# An antibody Fv against a bacterial GYD family protein

Our target is a bacterial protein of the GYD family, with this sequence: MALYMTQFSYSSDAWAALAKRPEDRGKVFGALVERFGGKFHDIYYCFGDYDGLVMYEAPDNATAAAIVVAATSPGHLKATKTTPLFTMSDAMELLRRAGGVSYRAPA

The binder is an antibody Fv, with a heavy chain (HC) and a light chain (LC), and we start from this design: VH: QVQLVQSGAEVKKPGASVKVSCKAFGYTFTRYYMHWVRQAPGQGLEWVGWINPVYDLTNYAQKFQGRVTMTRDTSISTAYMELSRLRSDDTAVYYCARDRPITTALVIWGQGTMVTVSS VL: DIQMTQSPSSVSASVGDRVTIACRASESVSYSLNWYQQRPGKAPQLLIYAASLLQSGVPSRFSGSGSGTDFTLTINSLQPEDFATYYCQQGNDNPLTFGGGTKLEIK

Structure prediction before any mutation:
């Protein structure tokens, strides 16, 4: 499987609902990930342009996209950004390949 | 040292239930999925399911759906598998195994628990 | 479900021989293919993960190759302790599935 990070932001209505009745959104999203054959790592809340992020694995990009579409379809998220991640093993190989060539910068 | 220690052998009659335990040592129990795999005498390996110990999320192979329940107690680093309505073809060695991410390789295995179902 | 077909089902070989075991997936599992050794009366032990990466403590005479659907395990200089059954397993998609096993008998 491949590793993904999805950053998300809640709508104002979603925040109001969560503040009134807090719940573990990691369990809810993790169940969705596993329904698609993936593995859920963790959820974190943060401050800034996004309200949180989730870390998870999925078999491929199309499955990761389906998870994100399913998670956004209720309308409680106002923004998402999904970033595929490379493991250290993947990074070592891609760096070895890149280091074998040269690239001419614009002048 | 990392190891998984399982409960002892069980002899059961058809229709009964069995609950097998798997205690983890030497690693942070909640960082990894725990799997259960069985092997009938003289047969190959068969995946039963997994549990995410942090979120208590479970996934079972279809043939065990409705008969298996996987749980854990994080305070004692222990996973459990309960199989109900036992049949003679449930006779097998049941293993717990800790995975690794991405490839979902089963890195650390328990010693196995023999469950014998006989009339 | 992804079916894992393993061949041969058994093989007899002499100490020092090179043995190759094949594993084929019914659909792509990318590099999520793992190999196990199981000695009689013992739990399986991981040999190879990610198709080709050697698990810590496994002798260098074991190697794996392949990606997608076709994979091989190779033992380059067979030793008496290599008498065991070998299984492949895909970890890309649920349910996890194993090959039928290859019993290696030492002449």

The site takes in a target helix bearing K27 and E34, strands bearing K39, D42 and E57, and the nearby N-terminus. Binder residues are marked HC or LC and numbered sequentially along each chain; unmarked residues are the target's. Every structure and outcome here is a prediction, with no measurement behind it. Each trial edits the best design so far, which we call the template.

## Around target E34 and K39

The HC Y33V variant is compared with the template, and its predicted binding is far worse. The tyrosine lies against E34 and K39, hydrogen bonding to E34 and the F40 backbone. Valine has neither the reach nor the hydroxyl, which probably explains the loss, though the variant cannot be placed reliably.

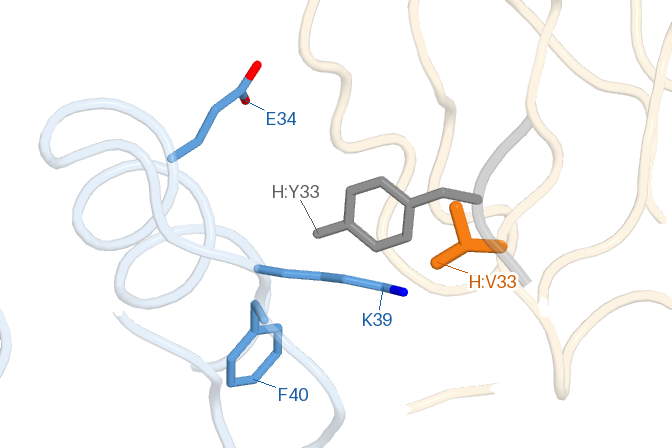
HC Y33V beside target E34, K39 and F40, with the old side chain gray, the new one orange and target residues blue. The close-ups each come from a single predicted structure, whose polar contacts are dashed; the text counts only contacts that most of the models share.

Consider HC W50D, which is expected to worsen binding greatly. Tryptophan covers E34 and K39 and hydrogen bonds to E34. We have no dependable structure with aspartate, but it plausibly fails by removing that broad ring and bringing negative charge near a glutamate.

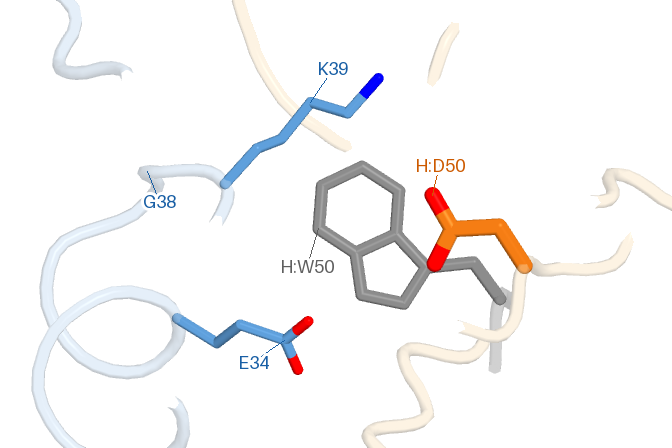
HC W50D with target E34, G38 and K39.

Now HC D99Y: computed binding deteriorates sharply. The aspartate forms a salt bridge with K39, which a neutral tyrosine cannot replace. The variant's position is uncertain, so lost charge and added bulk both remain possible causes.

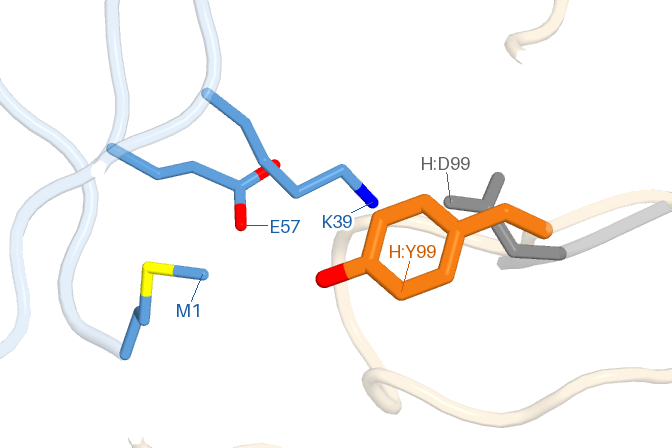
HC D99Y laid onto the template's pose, with target M1, K39 and E57.

If the binder undergoes HC T103G, its complex is predicted to form more readily. Threonine makes no lasting contact, whereas the glycine backbone hydrogen bonds to K39 and E57. Next door, HC I102 gives up its backbone bonds to M1 and E57 and its packing against E57. Glycine's small size and flexibility may let this loop, CDR-H3, settle better against the strands. We carry the edit forward.

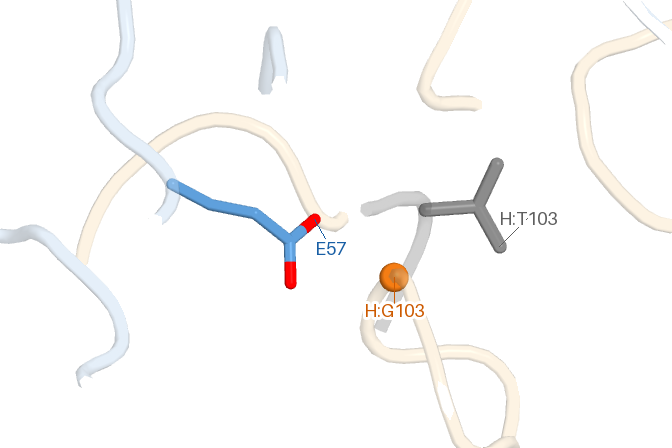
HC T103G near target E57, with the old binder laid onto the new pose.

## CDR-H2, target D42 and the helix

Under HC V54K, modelled affinity moves upward. Valine has no regular partner on the target, but the longer, positively charged lysine reaches D42 and forms a salt bridge. That pairing is the likely gain, and the lysine joins the template.

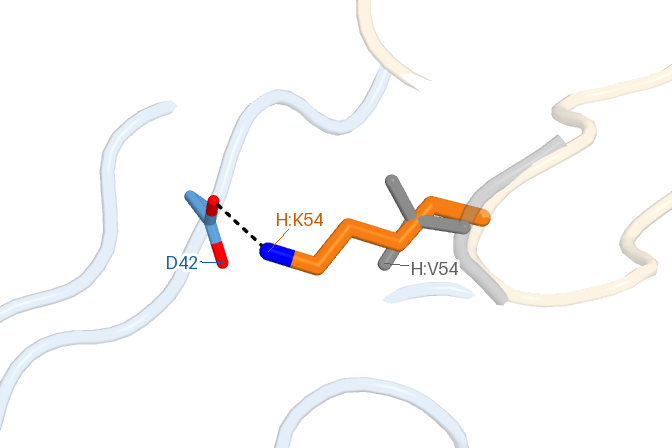
HC V54K with target D42.

Relative to the template, HC Y55F makes a poorer predicted binder. Phenylalanine keeps the ring's packing against D24, G26, K27, F40 and D42, but loses the hydrogen bond to D42. The backbone bond from HC R100 to K39 also goes. The hydroxyl seems to matter even with the ring in place.

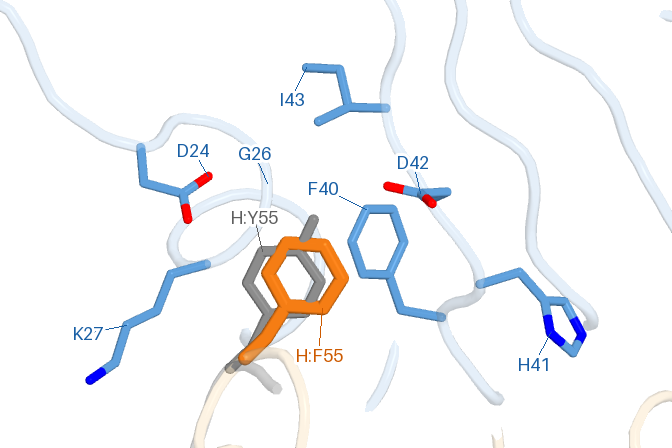
HC Y55F among target D24, G26, K27, F40 and D42.

The HC L57N variant, set against the template, is computed to bind worse. Leucine rests on G30, A31 and E34 along the helix. Asparagine keeps only A31 and adds a hydrogen bond to the K27 backbone, while HC N52 loses its bond to the F40 backbone. Glycine and alanine leave a shallow, nonpolar patch that probably suits leucine better.

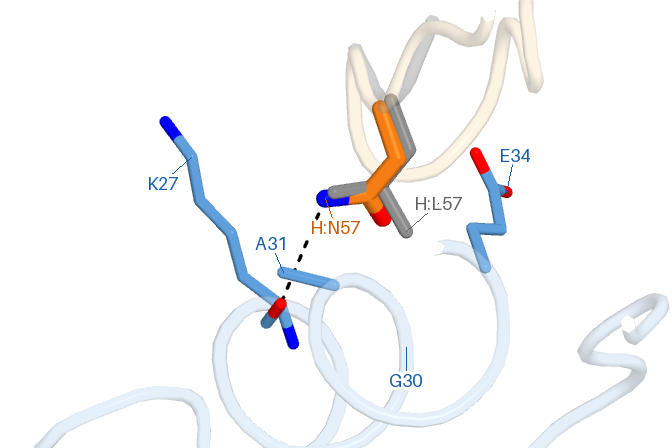
HC L57N with target K27, G30, A31 and E34.

## The heavy-chain loops along the strands

Consider HC D99N/G103R, which is predicted to weaken binding severely. The template uses these positions for the salt bridge to K39 and the backbone bonds to K39 and E57. One edit removes a charge and the other adds a long side chain, but no trustworthy structure emerges, and this trial cannot divide the blame.

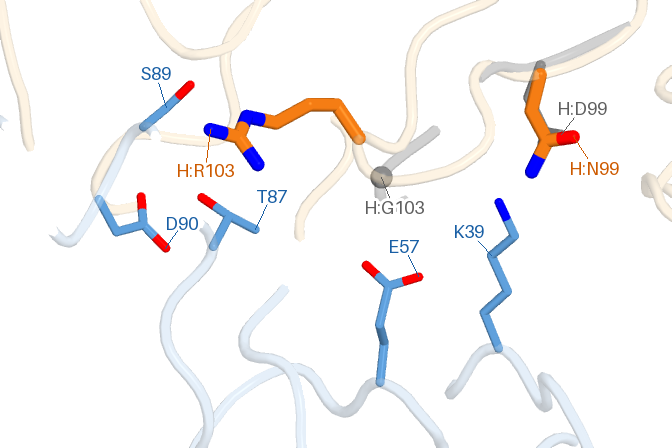
HC D99N/G103R laid onto the template's pose, with target K39, E57, T87, S89 and D90.

Next, HC K54Y: modelled binding falls below the template's. The salt bridge to D42 disappears, and tyrosine, like the original valine, finds no stable contact. This suggests the position needs positive charge more than size.

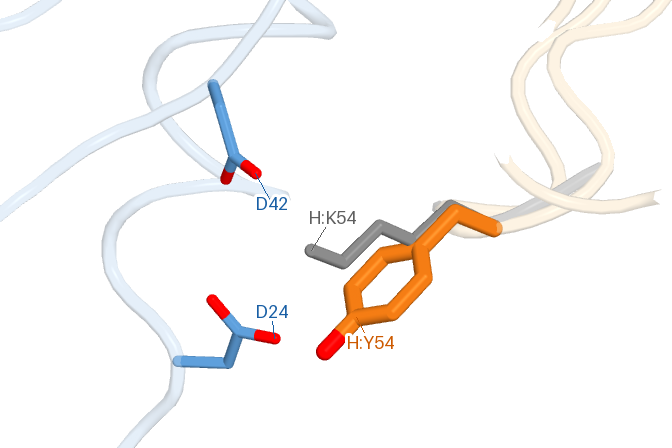
HC K54Y with target D24 and D42.

If we make HC T104F, the complex is expected to form about as readily. Threonine only grazes M1, while phenylalanine lies against M1, G38 and K39. Meanwhile HC W50 shifts its packing from G38 and K39 to E34, HC N52 switches its hydrogen bond from the F40 backbone to E34, and HC L57 picks up K27. Gains and losses may cancel, and the template keeps threonine.

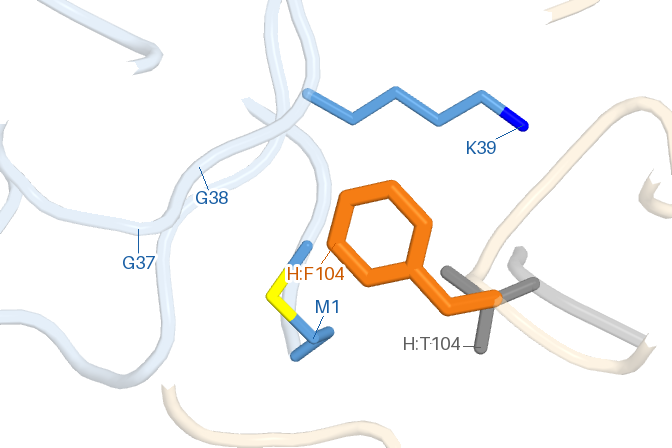
HC T104F with target M1, G37, G38 and K39.

Under HC G103R alone, predicted affinity drops steeply. Arginine keeps the backbone bond to E57 and adds a salt bridge to D90, and its loop neighbours gain contacts with H41, L3 and K39. However, its own backbone bond to K39 goes, HC W50 leaves G38, and HC I102 leaves T87. These exchanges hardly explain so large a drop, but glycine now outranks both threonine and arginine, as though a side chain here disturbs the loop's fit.

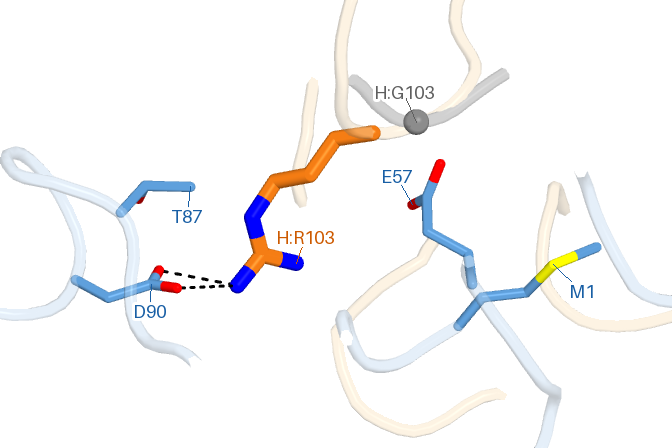
HC G103R with target M1, E57, T87 and D90.

Relative to the template, HC N52T/R100K gives a much poorer binder in the prediction. The asparagine hydrogen bonds to the F40 backbone, and the arginine's backbone bonds to K39. Threonine is still polar and lysine still positive, yet the variant has no well-defined placement. Either edit, or both, could be responsible.

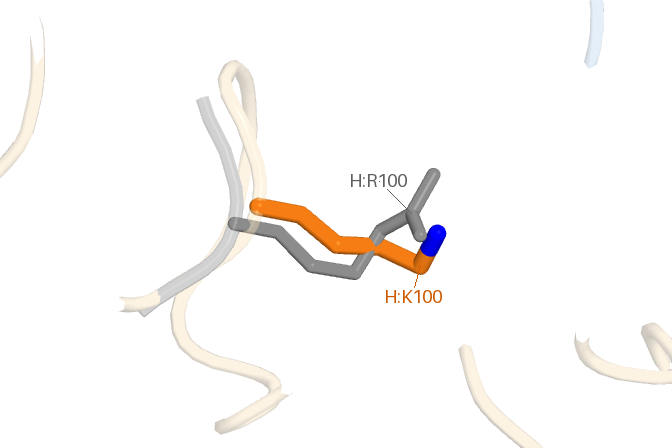
HC R100K, with no target residue close enough to be drawn.

The HC I102D variant is weighed against the template, and its computed binding is far worse. Isoleucine sits against T87, whereas the aspartate's contacts cannot be established. A reasonable inference is that losing nonpolar packing and adding an acid near E57 is costly.

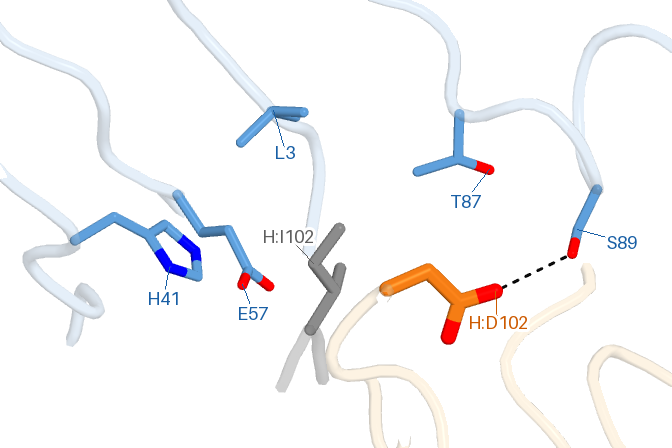
HC I102D with target L3, H41, E57, T87 and S89.

## The helix face and the light-chain edge

Consider HC L57N/LC S32A, which is expected to worsen binding. Asparagine trades leucine's helix packing for hydrogen bonds to the side chain and backbone of K27. The HC Y55 backbone also bonds to K27, and HC N52 again loses F40. Alanine, lacking serine's hydroxyl, gives up the bond to the M1 backbone. Since HC L57N is unfavorable alone, we cannot tell what the alanine contributes.

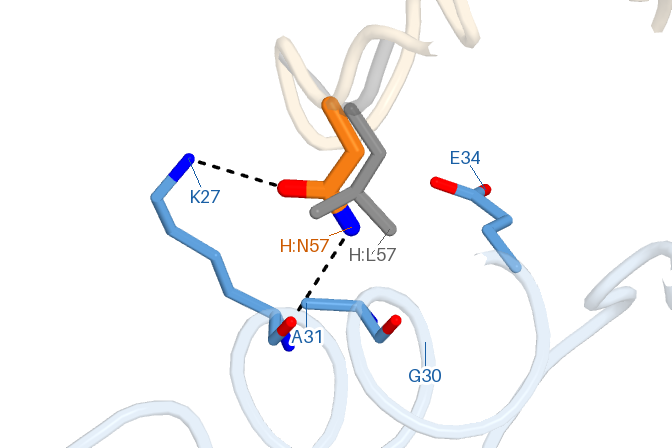
HC L57N beside target K27, G30, A31 and E34.

Now HC Y33L/R100K: predicted binding deteriorates greatly, and the complex cannot be modelled with confidence. Leucine, like valine, cannot supply tyrosine's hydrogen bonds to E34 and F40. That may be enough to explain the result, but the lysine could also disturb the backbone bond from HC R100 to K39.

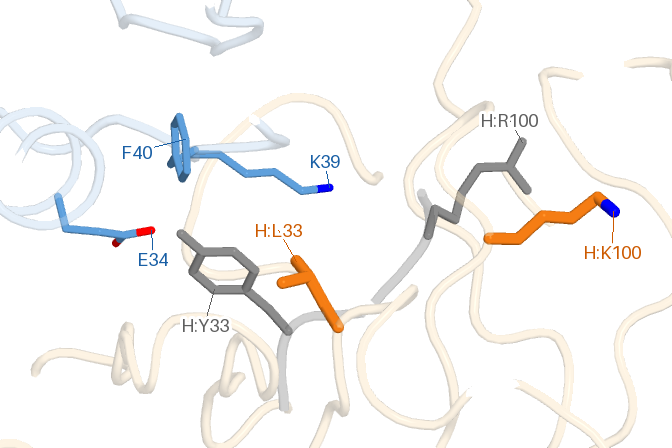
HC Y33L/R100K with target E34, K39 and F40.

If the binder takes on LC D93Y/N94V, its complex is predicted to form more readily. The aspartate only brushes P59, and the asparagine M1 and G37. Now tyrosine packs against P59 and valine against G37. HC N59 also gains a hydrogen bond to E34, and HC W50 moves its packing from G38 and K39 to E34. Proline and glycine offer no polar side chains, so more hydrophobic partners plausibly suit them. The edits share the credit, and both enter the template.

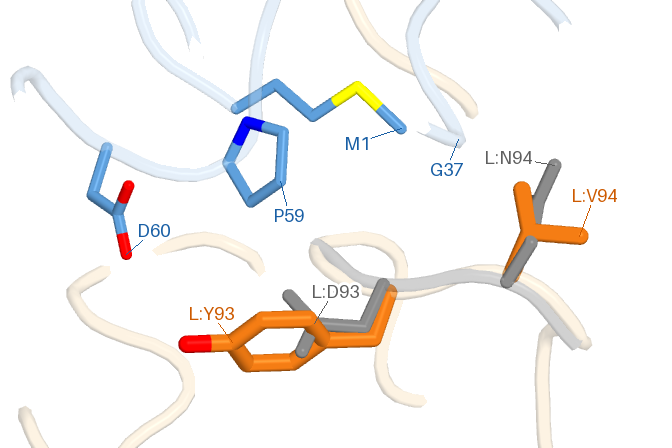
LC D93Y/N94V with target M1, G37, P59 and D60.

Under LC L53K/V94I, computed affinity stays about where it is. Leucine scarcely reaches S89, whereas lysine hydrogen bonds to it and forms a salt bridge with D90. Isoleucine meets G37 as valine does, and HC W50 swaps its packing from E34 to K39. The new polar contacts may merely repay the cost of displacing water. Neither edit is kept.

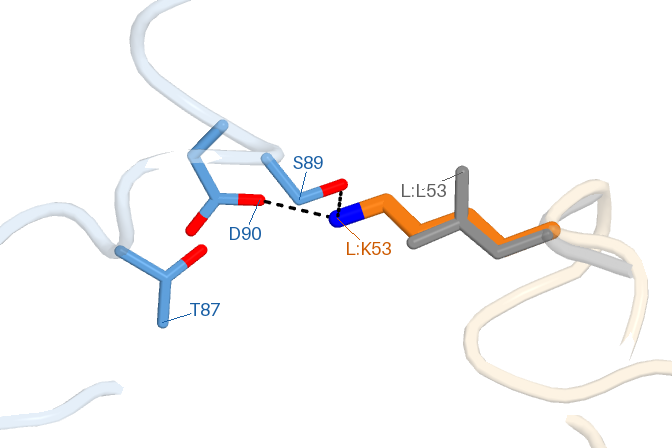
LC L53K with target T87, S89 and D90.

Relative to the template, HC W50Y/LC S32L makes a far poorer predicted binder. Tyrosine still rests against E34 but loses tryptophan's hydrogen bond to it, and HC N59 loses a bond to E34 too. Leucine replaces serine's bond to the M1 backbone with packing, and HC L57 gains contact with K27. The missing hydrogen bonds are a likely cause, though we cannot separate the edits.

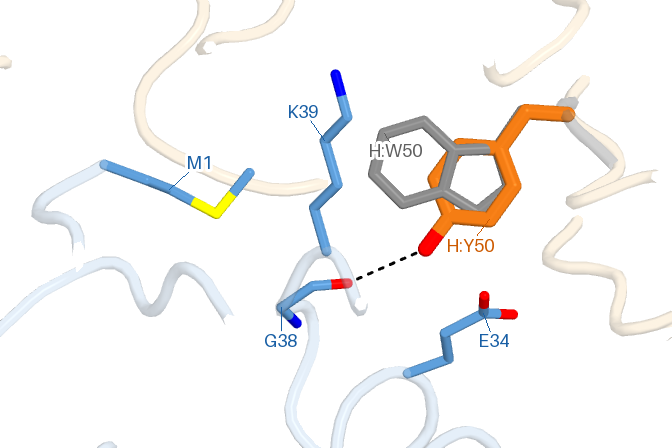
HC W50Y with target M1, E34, G38 and K39.

## The interface as a whole

The highest-ranked design carries HC V54K/T103G and LC D93Y/N94V. It is predicted to bind far better than the start, with a confidently modelled interface, and this is its sequence: VH: QVQLVQSGAEVKKPGASVKVSCKAFGYTFTRYYMHWVRQAPGQGLEWVGWINPKYDLTNYAQKFQGRVTMTRDTSISTAYMELSRLRSDDTAVYYCARDRPIGTALVIWGQGTMVTVSS VL: DIQMTQSPSSVSASVGDRVTIACRASESVSYSLNWYQQRPGKAPQLLIYAASLLQSGVPSRFSGSGSGTDFTLTINSLQPEDFATYYCQQGNYVPLTFGGGTKLEIK

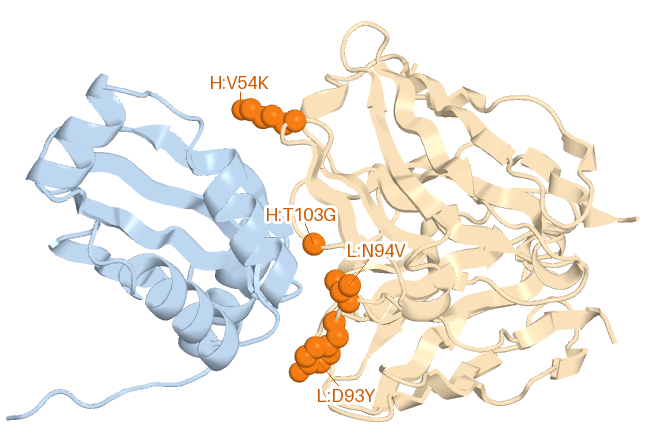
The whole final complex, with the target pale blue, the binder pale orange and side chains that differ from the start as orange spheres.

So what does this target want? Around E34 and K39, the predictions favor aromatic side chains that also hydrogen bond, HC Y33 and HC W50, together with the acidic HC D99. At D42 they favor the positive charge of HC K54 and the hydroxyl of HC Y55. Nonpolar side chains are preferred at HC L57 on the helix and HC I102 beside T87, while HC G103 lets the backbone meet K39 and E57. At the edge, LC Y93 and LC V94 are favored as a pair against P59 and G37.

The predictions argue against shrinking the central aromatics, giving up the salt bridges to K39 and D42, putting polar residues at those nonpolar positions, or adding a side chain at HC G103. They also caution against choosing an edit simply because it adds contacts, since a new salt bridge to D90 appears in variants that fare no better or far worse.